# A nanobody on the helical face of a Bacillales cytoplasmic protein

The surface covered by this nanobody consisted mostly of helices and their connecting loops, with acidic side chains set among aliphatic and aromatic ones. It belonged to a cytoplasmic protein from Bacillales, of which the sequence below may be a single domain.

Target: MKKFIELIIGDLESKKEYKAFMKKVNSLPKDYAFVFKKIQKYMWNFGYGFGEEILTLYELFEASAAEGKHVLDVTGEDVAAFADELMALSKLDGESECIVEQQVKIWTNKQ

Starting nanobody: QVQLQESGGGLVQPGSSLRLSCAASGFLFSYFPMHWVRQAPGKGPEWVSIIFGKSGNTWYATSVKGRFSISRDNPSKTLYLQMNSLRPEDSAVYYCARLWGGSLRLLLIRGGLNYRGQGTQVTVSS

Backbone model:
């Protein structure tokens, strides 16, 4: 954990944010916190540190835990495959206008 | 938790400029792409622009490219939209949004990770 911060997060403000964030992760139900940290360690090996992907994973886990779902119902049995899919979001880089427009329509229709 | 509050809308004449602001709280703003989306009466929502958190890269819908400029100030957790050369067809409620768009579609289709504010009305009329 300390080495992860030193390698990925260089400035003081980001280090404080990461520390506070990990306290939130540790407050998840134990199974969620365990799987979260396994996904985080796995993604770290591919250069994915403290950023949108990890923050989104936390929000997904927090919401799913609040709904009473089991963590493997969220990730599936192949947790590594789930992590691979999460990392694939970075390859898109949000540049596809079609994907963004689809998300806006889905979100607005659920209002 | 996540809160977004738009401001800066108003009634202006065609050709005018207007700057919208969005105050964000409840999340690590600098790590997330942010969007502007607009919705005119009786129409579906229209995506306007995105700005990425760390890179600052920007993209625009073709209908506003060259006229609108998105920006952000990460320390103040504020998103902006500078709108120049306004036309009547730009009249809409403008929403600041944090949207999740990615390939985890089975788990993220639920839409529970998308947020917007209450919106700010922009009316362009002669």
């Amino acid at each position: 954990m300390k080495k992860f911060i030193e390698l990925i997060i260089g400035d003081l403000e980001s280090k404080k944010e990461y520390k506070a964030f990990m306290k939130k992760v540790n407050s998840l139900p134990k199974d969620y916190a365990f799987v979260f940290k396994k996904i985080q360690k796995y993604m770290w090996n591919f250069g994915y540190g403290f950023g949108e992907e990890i923050l989104t994973l936390y929000e997904l886990f927090e919401a799913s835990a609040a709904e009473g779902k089991h963590v493997l119902d969220v990730t599936g049995e192949d947790v590594a495959a789930f992590a691979d899919e999460l990392m694939a979001l970075s390859k898109l880089d949000g540049e596809s206008e079609c994907i963004v427009e689809q998300q806006v329509k889905i979100w607005t229709n659920k209002q | 938790q996540v809160q977004l509050q738009e401001s800066g809308g108003g009634l202006v004449q065609p050709g005018s400029s207007l700057r919208l602001s969005c105050a964000a709280s409840g999340f690590l703003f600098s790590y997330f792409p942010m969007h502007w989306v607009r919705q005119a009466p009786g129409k579906g929502p229209e995506w306007v622009s995105i700005i990425f958190g760390k890179s600052g890269n920007t993209w625009y819908a073709t209908s506003v490219k060259g006229r609108f400029s998105i920006s952000r100030d990460n320390p103040s957790k504020t998103l902006y939209l500078q709108m120049n050369s306004l036309r009547p067809e730009d009249s809409a409620v403008y929403y600041c949004a944090r949207l999740w768009g990615g390939s985890l579609r089975l788990l993220l289709i639920r839409g529970g990770l998308n947020y917007r504010g209450q919106g700010t009305q922009v009316t362009v009329s002669s």

All complexes were modelled, and all binding outcomes were predicted from them rather than measured. Residues are numbered sequentially along each chain, with no antibody numbering scheme. Each step introduced mutations into the best binder so far, called the reference, and was judged against it.

## CDR2 and an acidic target loop

In step 1, predicted binding by the F52K variant surpassed that of the starting design. In CDR2, F52 had rested against target D93, whereas the lysine only grazed target L92. A flexible, positive side chain plausibly suited this acidic loop better than a phenyl ring, although no salt bridge appeared. The variant became the reference.

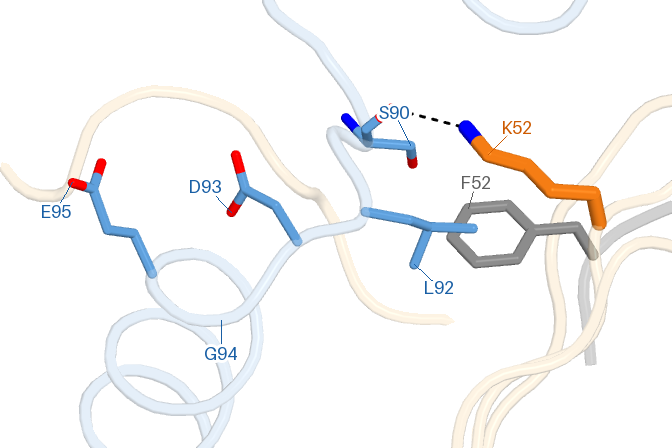
F52K beside target L92, D93 and E95, with the old side chain in gray, the new one in orange and target residues in blue. The close-ups each come from a single predicted structure, whose polar contacts are dashed; the description keeps to bonds found in a majority of the models.

## CDR1 and the flanks of CDR3

In step 2, Y31F, G102A and N114D together produced far looser predicted binding than the reference. In CDR1, Y31 had hydrogen-bonded to target E17 and lain against F50, G51 and L55. In CDR3, the G102 backbone had bonded to target Q103, and N114 had leaned on target W107. The variant could not be placed reliably on the target and was dropped, with no single mutation yet implicated.

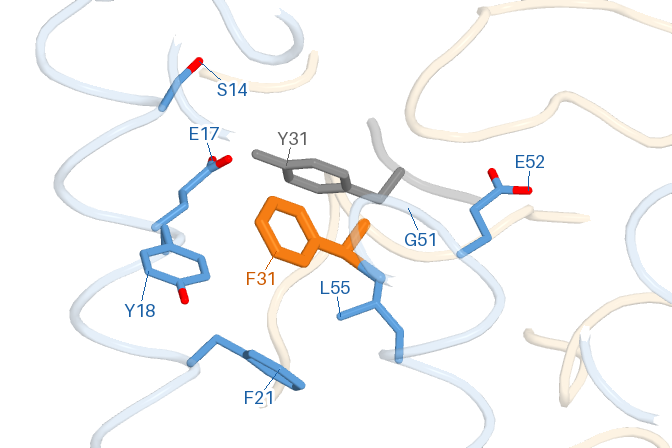
Y31F among target E17, G51 and L55.

Step 3 tested N114D alone, and the model returned severely impaired binding, again without a dependable pose. Aspartate is close to asparagine in size, so charge was the likely cause: a carboxylate is costly to shield from water against an indole such as target W107. This mutation was sufficient for a large loss, which left the effects of Y31F and G102A unresolved. The binder kept N114.

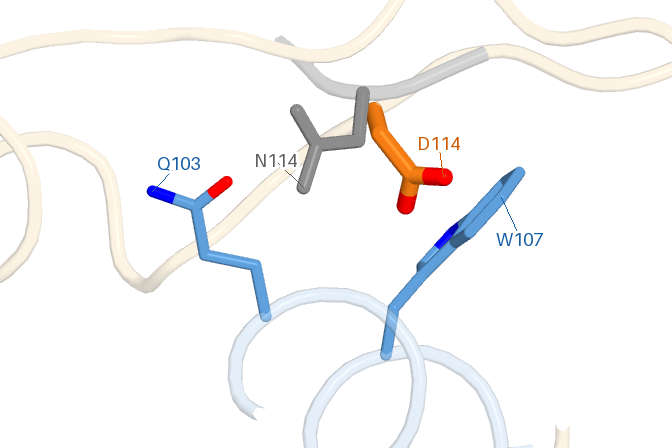
N114D near target Q103 and W107, with the variant laid onto the reference pose.

## The binding loops across the helical face

The step 4 combination of W59N, G101F and R110S appeared beneficial to modelled binding. Binder W59 had lacked a steady partner, while N59 hydrogen-bonded to the backbone of target G94. In CDR3, G101 had only skimmed the surface, and F101 laid a ring against target V100 and Q103.

Binder S110 barely reached target L60, giving up the arginine's packing on L60 and F82 and its bond to the V74 backbone. Binder R105 took over that bond, and binder I109 settled against the same valine. The gain could not be assigned to one mutation, and all three entered the reference.

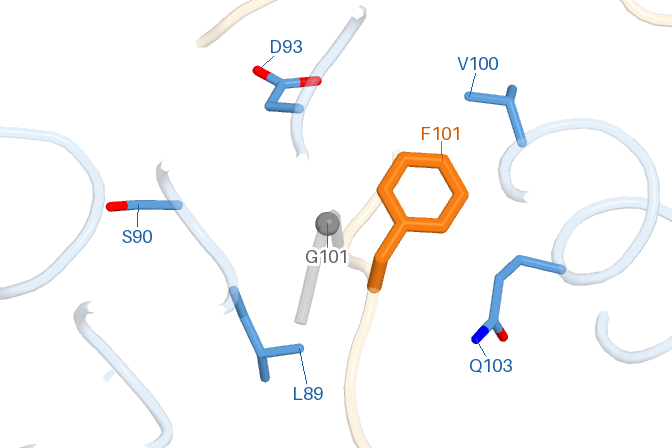
G101F among target L89, V100 and Q103.

With Y31W and H35K in step 5, predicted binding went down sharply, and no reliable complex emerged. Tryptophan may have been too bulky for the tyrosine's place between target E17 and L55. Binder H35, also in CDR1, had made no steady target contact, but a lysine there could have disturbed the nanobody's own packing. Neither mutation was kept.

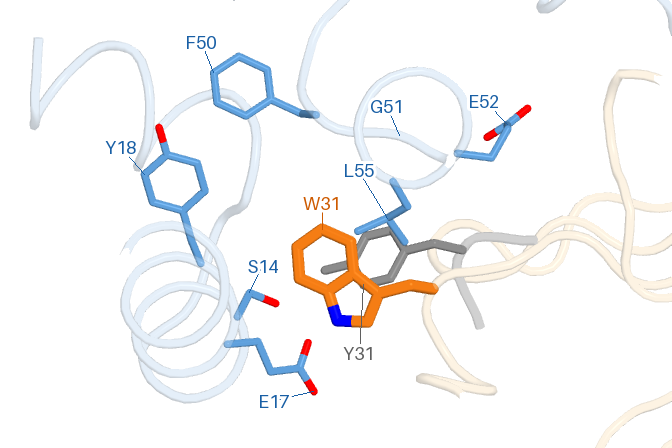
Y31W beside target E17, F50 and L55.

The affinity prediction for L107K in step 6 showed no real departure from the reference. This CDR3 residue lost a backbone hydrogen bond to target K110 and, as lysine, only brushed target Q102 and Q103. Binder L99 and G102 also let go of target W107 and Q103, respectively, while binder L28 reached target F50. These shifts apparently cancelled or mattered little, and the leucine stayed.

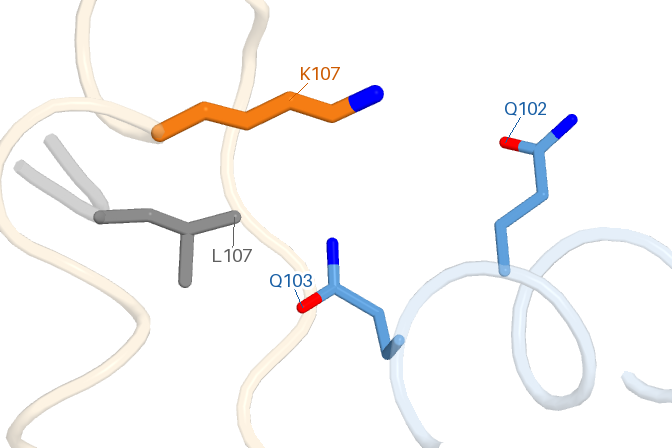
L107K next to target Q102 and Q103.

## The patches around target L55 and F82

In step 7, computed binding by the variant with Y31F and L106F trailed that of the reference. Binder F31 preserved the packing on target F50, G51 and L55 but had no hydroxyl to offer E17. In CDR3, F106 added target L86 and L89 to the leucine's partners, F82 and E85. Binder W100 and R105 also gained contacts, while N114 left target W107. The added contacts may have failed to repay those lost, and the pair was set aside.

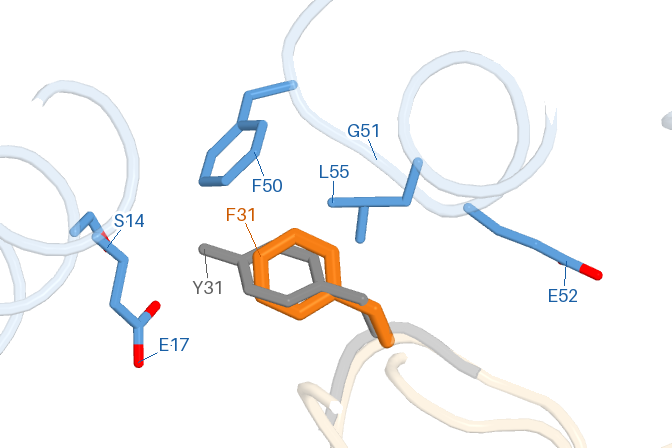
Y31F with target E17, F50, G51 and L55.

Step 8 combined L28E with Y31F and L106F and produced far looser predicted binding than the reference, with no trustworthy pose. Only L28E distinguished this variant from the previous one, so it accounted for the further decline in that background. In CDR1, L28 had rested on target E17 and L55, where a glutamate would probably repel the first and cover the second poorly. The reference stood.

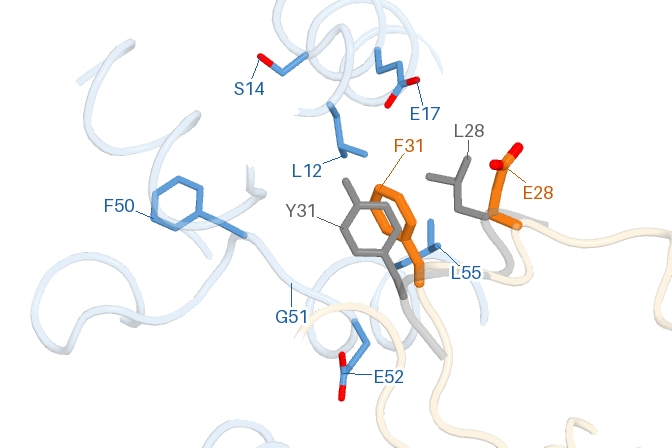
Y31F and L28E near target E17, F50 and L55.

## CDR3 around target E59 and L60

For F101L, I109P and L113F in step 9, the model indicated greatly impaired binding and gave no convincing placement. All three CDR3 residues had made packing contacts: F101 with target V100 and Q103, I109 with target V74, and L113 with target E59 and L60. Proline could have distorted the loop, or the larger F113 could have crowded its site, but the causes were not separable. None of the mutations was retained.

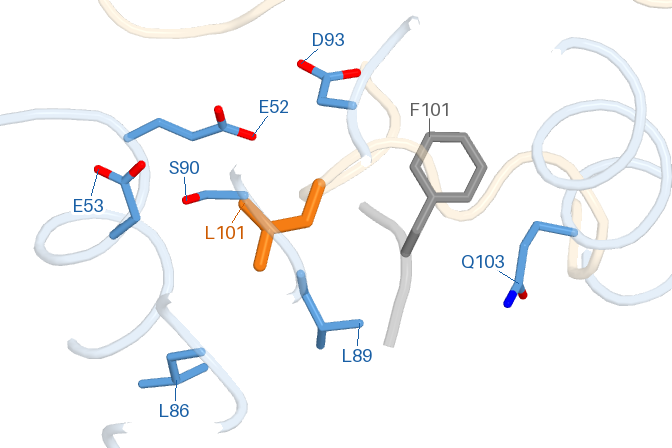
F101L near target L89, D93 and Q103, with the variant superposed on the reference pose.

Y31S with R98Y, in step 10, appeared highly detrimental to predicted binding and left the pose uncertain. At the start of CDR3, R98 had formed a salt bridge with target E59, which a neutral tyrosine could not reproduce. Binder S31 lacked both the ring that had covered target L55 and the tyrosine's reach toward target E17. Either loss might have been costly, and both mutations were discarded.

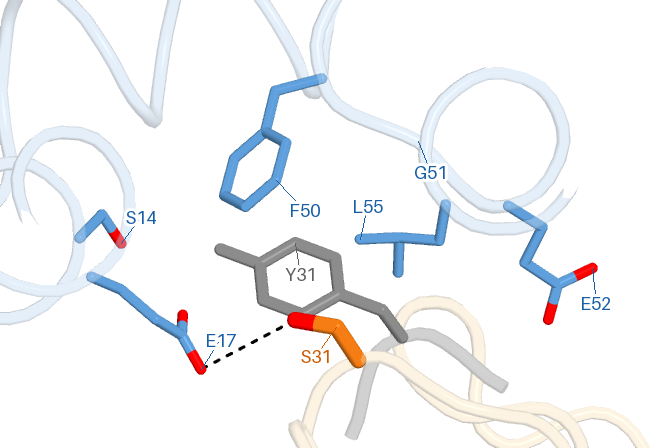
Y31S facing target E17, F50 and L55.

## The CDR1 patch and the helix bearing target Q103

With L28I, Y31F and F101L in step 11, computed binding went down. Each new side chain kept its predecessor's packing partners, but F31 again lacked the hydrogen bond to target E17. Elsewhere, binder L107 met target I106, binder P45 left target T108, and binder R105 lost its bond to target V74. The result was consistent with a role for the tyrosine hydroxyl without isolating it. The reference was unchanged.

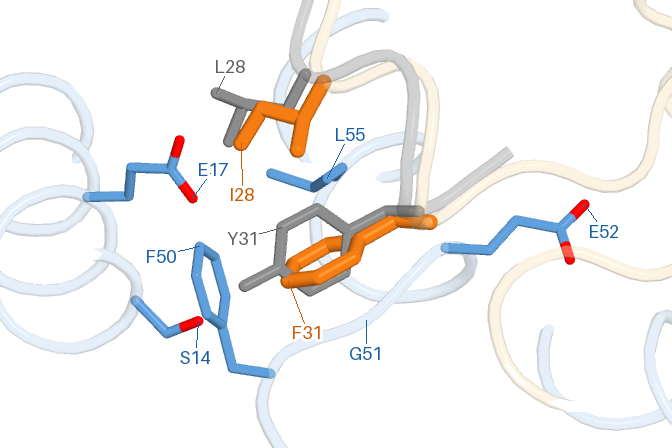
Y31F and L28I alongside target E17, F50 and L55.

The affinity prediction for Y31K and N114T in step 12 was a decline from the reference. Binder K31 still touched target F50 and L55, but it left G51 and traded the bond to E17 for one to the F50 backbone. Binder T114 held on to target W107 and added Q103, whose hydrogen bond passed from the backbone of binder G102 to that of W100. Neutral threonine thus seemed less disruptive than aspartate had been, though neither mutation was carried forward.

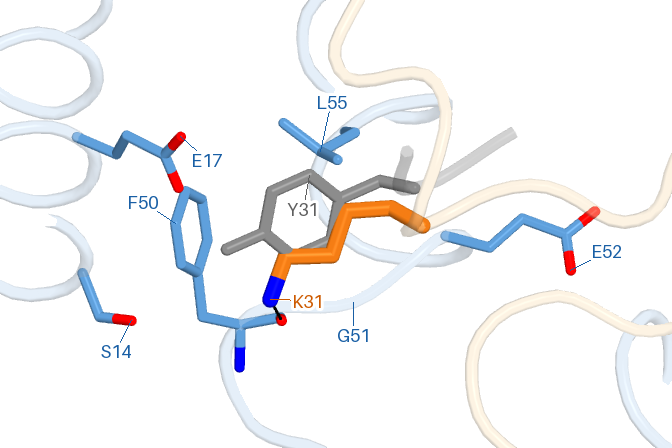
Y31K near target E17, F50 and L55.

In step 13, predicted binding by the F101I variant resembled that of the reference. Isoleucine maintained contact with target V100 and gave up Q103, while binder L107 picked up target I106. An aromatic ring therefore seemed dispensable at this position, but with no gain from the exchange, F101 stayed.

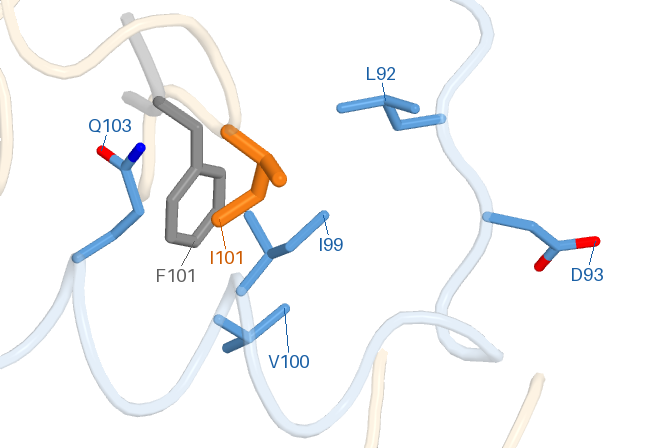
F101I beside target I99, V100 and Q103.

F32M and L106I, compared with the reference in step 14, produced looser modelled binding. In CDR1, M32 still met target E52 and L55, and in CDR3, I106 still met target F82 and E85. Binder I109 even gained target L60, so the contacts did not explain the decline. Both mutations were dropped.

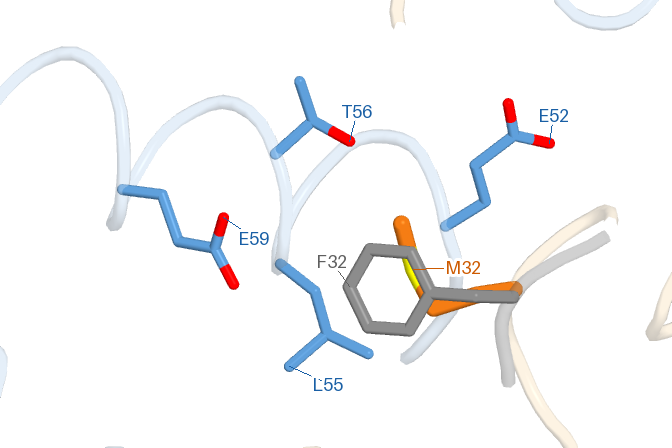
F32M with target E52, L55 and T56.

For L28P in step 15, the model reported impaired binding. Proline touched target L55 but no longer reached E17. Distant contacts shifted too: in the binder's framework, P45 left target T108 and W47 moved from target E97 to G94, while binder K52 gained a bond to the backbone of target S90. The short, rigid proline may have covered the patch less fully and altered how the nanobody sat. L28 was retained.

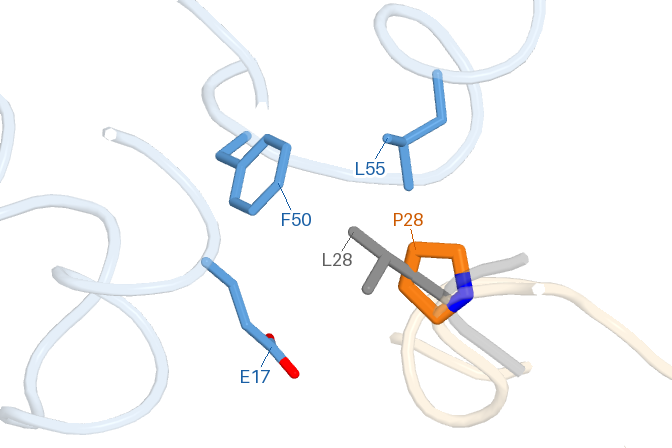
L28P next to target E17, F50 and L55.

## CDR3 between the target helices

In step 16, W100V with F101R appeared beneficial to predicted binding. Binder W100 had lain against target T56, and F101 against target V100 and Q103. Their replacements made only glancing contact, the valine with target L89 and the arginine with target E52, L89 and L92.

Further along CDR3, R105 bonded to the backbone of target T75, L106 reached target L89, and I109 reached target L60, while binder P45, L99 and G102 lost contacts. Removing two bulky rings may have let the loop reseat, and arginine may have suited the acidic surroundings, but neither effect was isolated. The pair entered the reference.

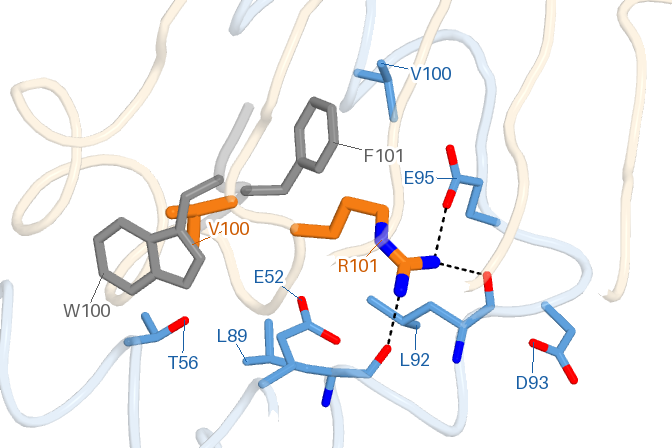
W100V and F101R among target E52, T56, L89 and L92.

When L107K was tried on this new reference in step 17, predicted binding stayed about level. The lysine preserved the leucine's packing on target Q103 and added a hydrogen bond to the backbone of target I99, while binder K52 met target D93. The new bond may merely have replaced one to water. As before, the leucine was kept.

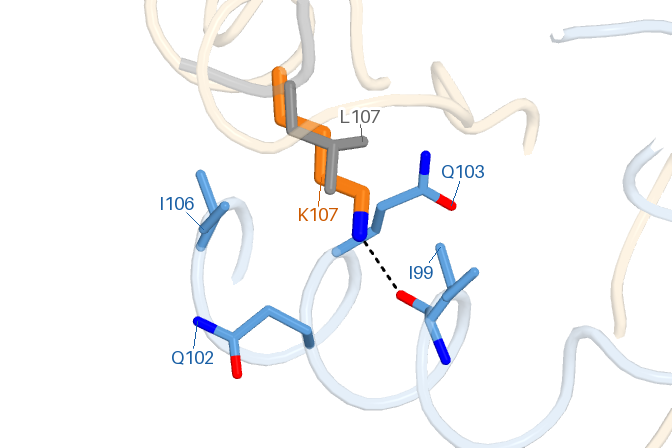
L107K beside target I99, Q102 and Q103.

The affinity prediction for R105T and I109F in step 18 was a steep decline from the reference, with no reliable pose. Binder R105 had linked the backbone of target T75 to target E85 through a hydrogen bond and a salt bridge, a span that short, neutral threonine was unlikely to match. Binder I109 had fitted against target L60 and F82, where a phenyl ring might have been too large. Either could have caused the loss, and neither was kept.

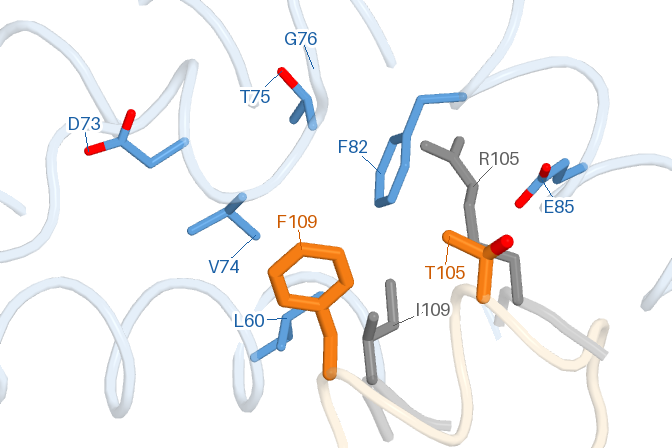
R105T and I109F among target L60, T75, F82 and E85.

## The interface as a whole

The best design overall was the variant from step 16, which differed from the start by F52K, W59N, W100V, G101R and R110S. Its predicted binding was far better than that of the starting nanobody, and its interface was modelled with moderate confidence.

Final nanobody: QVQLQESGGGLVQPGSSLRLSCAASGFLFSYFPMHWVRQAPGKGPEWVSIIKGKSGNTNYATSVKGRFSISRDNPSKTLYLQMNSLRPEDSAVYYCARLVRGSLRLLLISGGLNYRGQGTQVTVSS

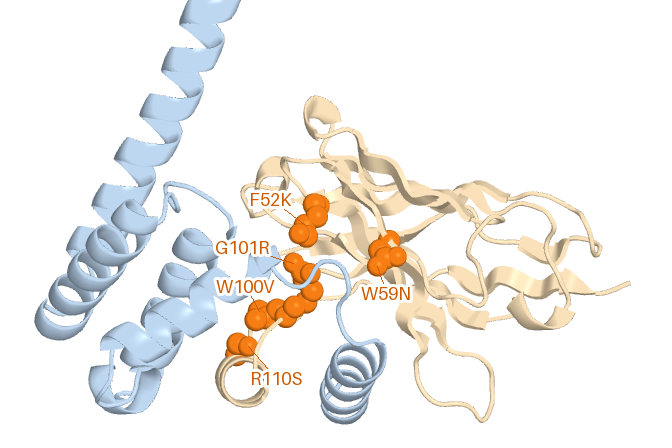
The whole final complex, with the target in pale blue, the binder in pale orange and side chains that differ from the start as orange spheres.

On the patch around target E17 and L55, the predictions favored a CDR1 with leucine at 28, tyrosine at 31 and phenylalanine at 32. Every variant lacking Y31 fared worse, although each carried other mutations too. Single mutations gave firmer support to lysine over phenylalanine at binder position 52, beside the acidic loop, and to neutral asparagine at binder position 114, against target W107. The binder's framework residues V37, P45, W47 and R116 also lay along the helix bearing that tryptophan, but were not varied.

In CDR3, the favored design paired arginines at 98 and 105 with target E59 and E85, and set aliphatic side chains at 106, 109 and 113 against the nonpolar surface of target L60, F82 and L89. This evidence came from combined mutations. Binder positions 100 and 101 did not need aromatic rings, and 107 accepted either leucine or lysine. The predictions argued most directly against acidic residues at binder positions 28 and 114 and proline at 28, and more tentatively against removing the salt-bridging arginines or putting rings in place of the aliphatic residues at 106, 109 and 113.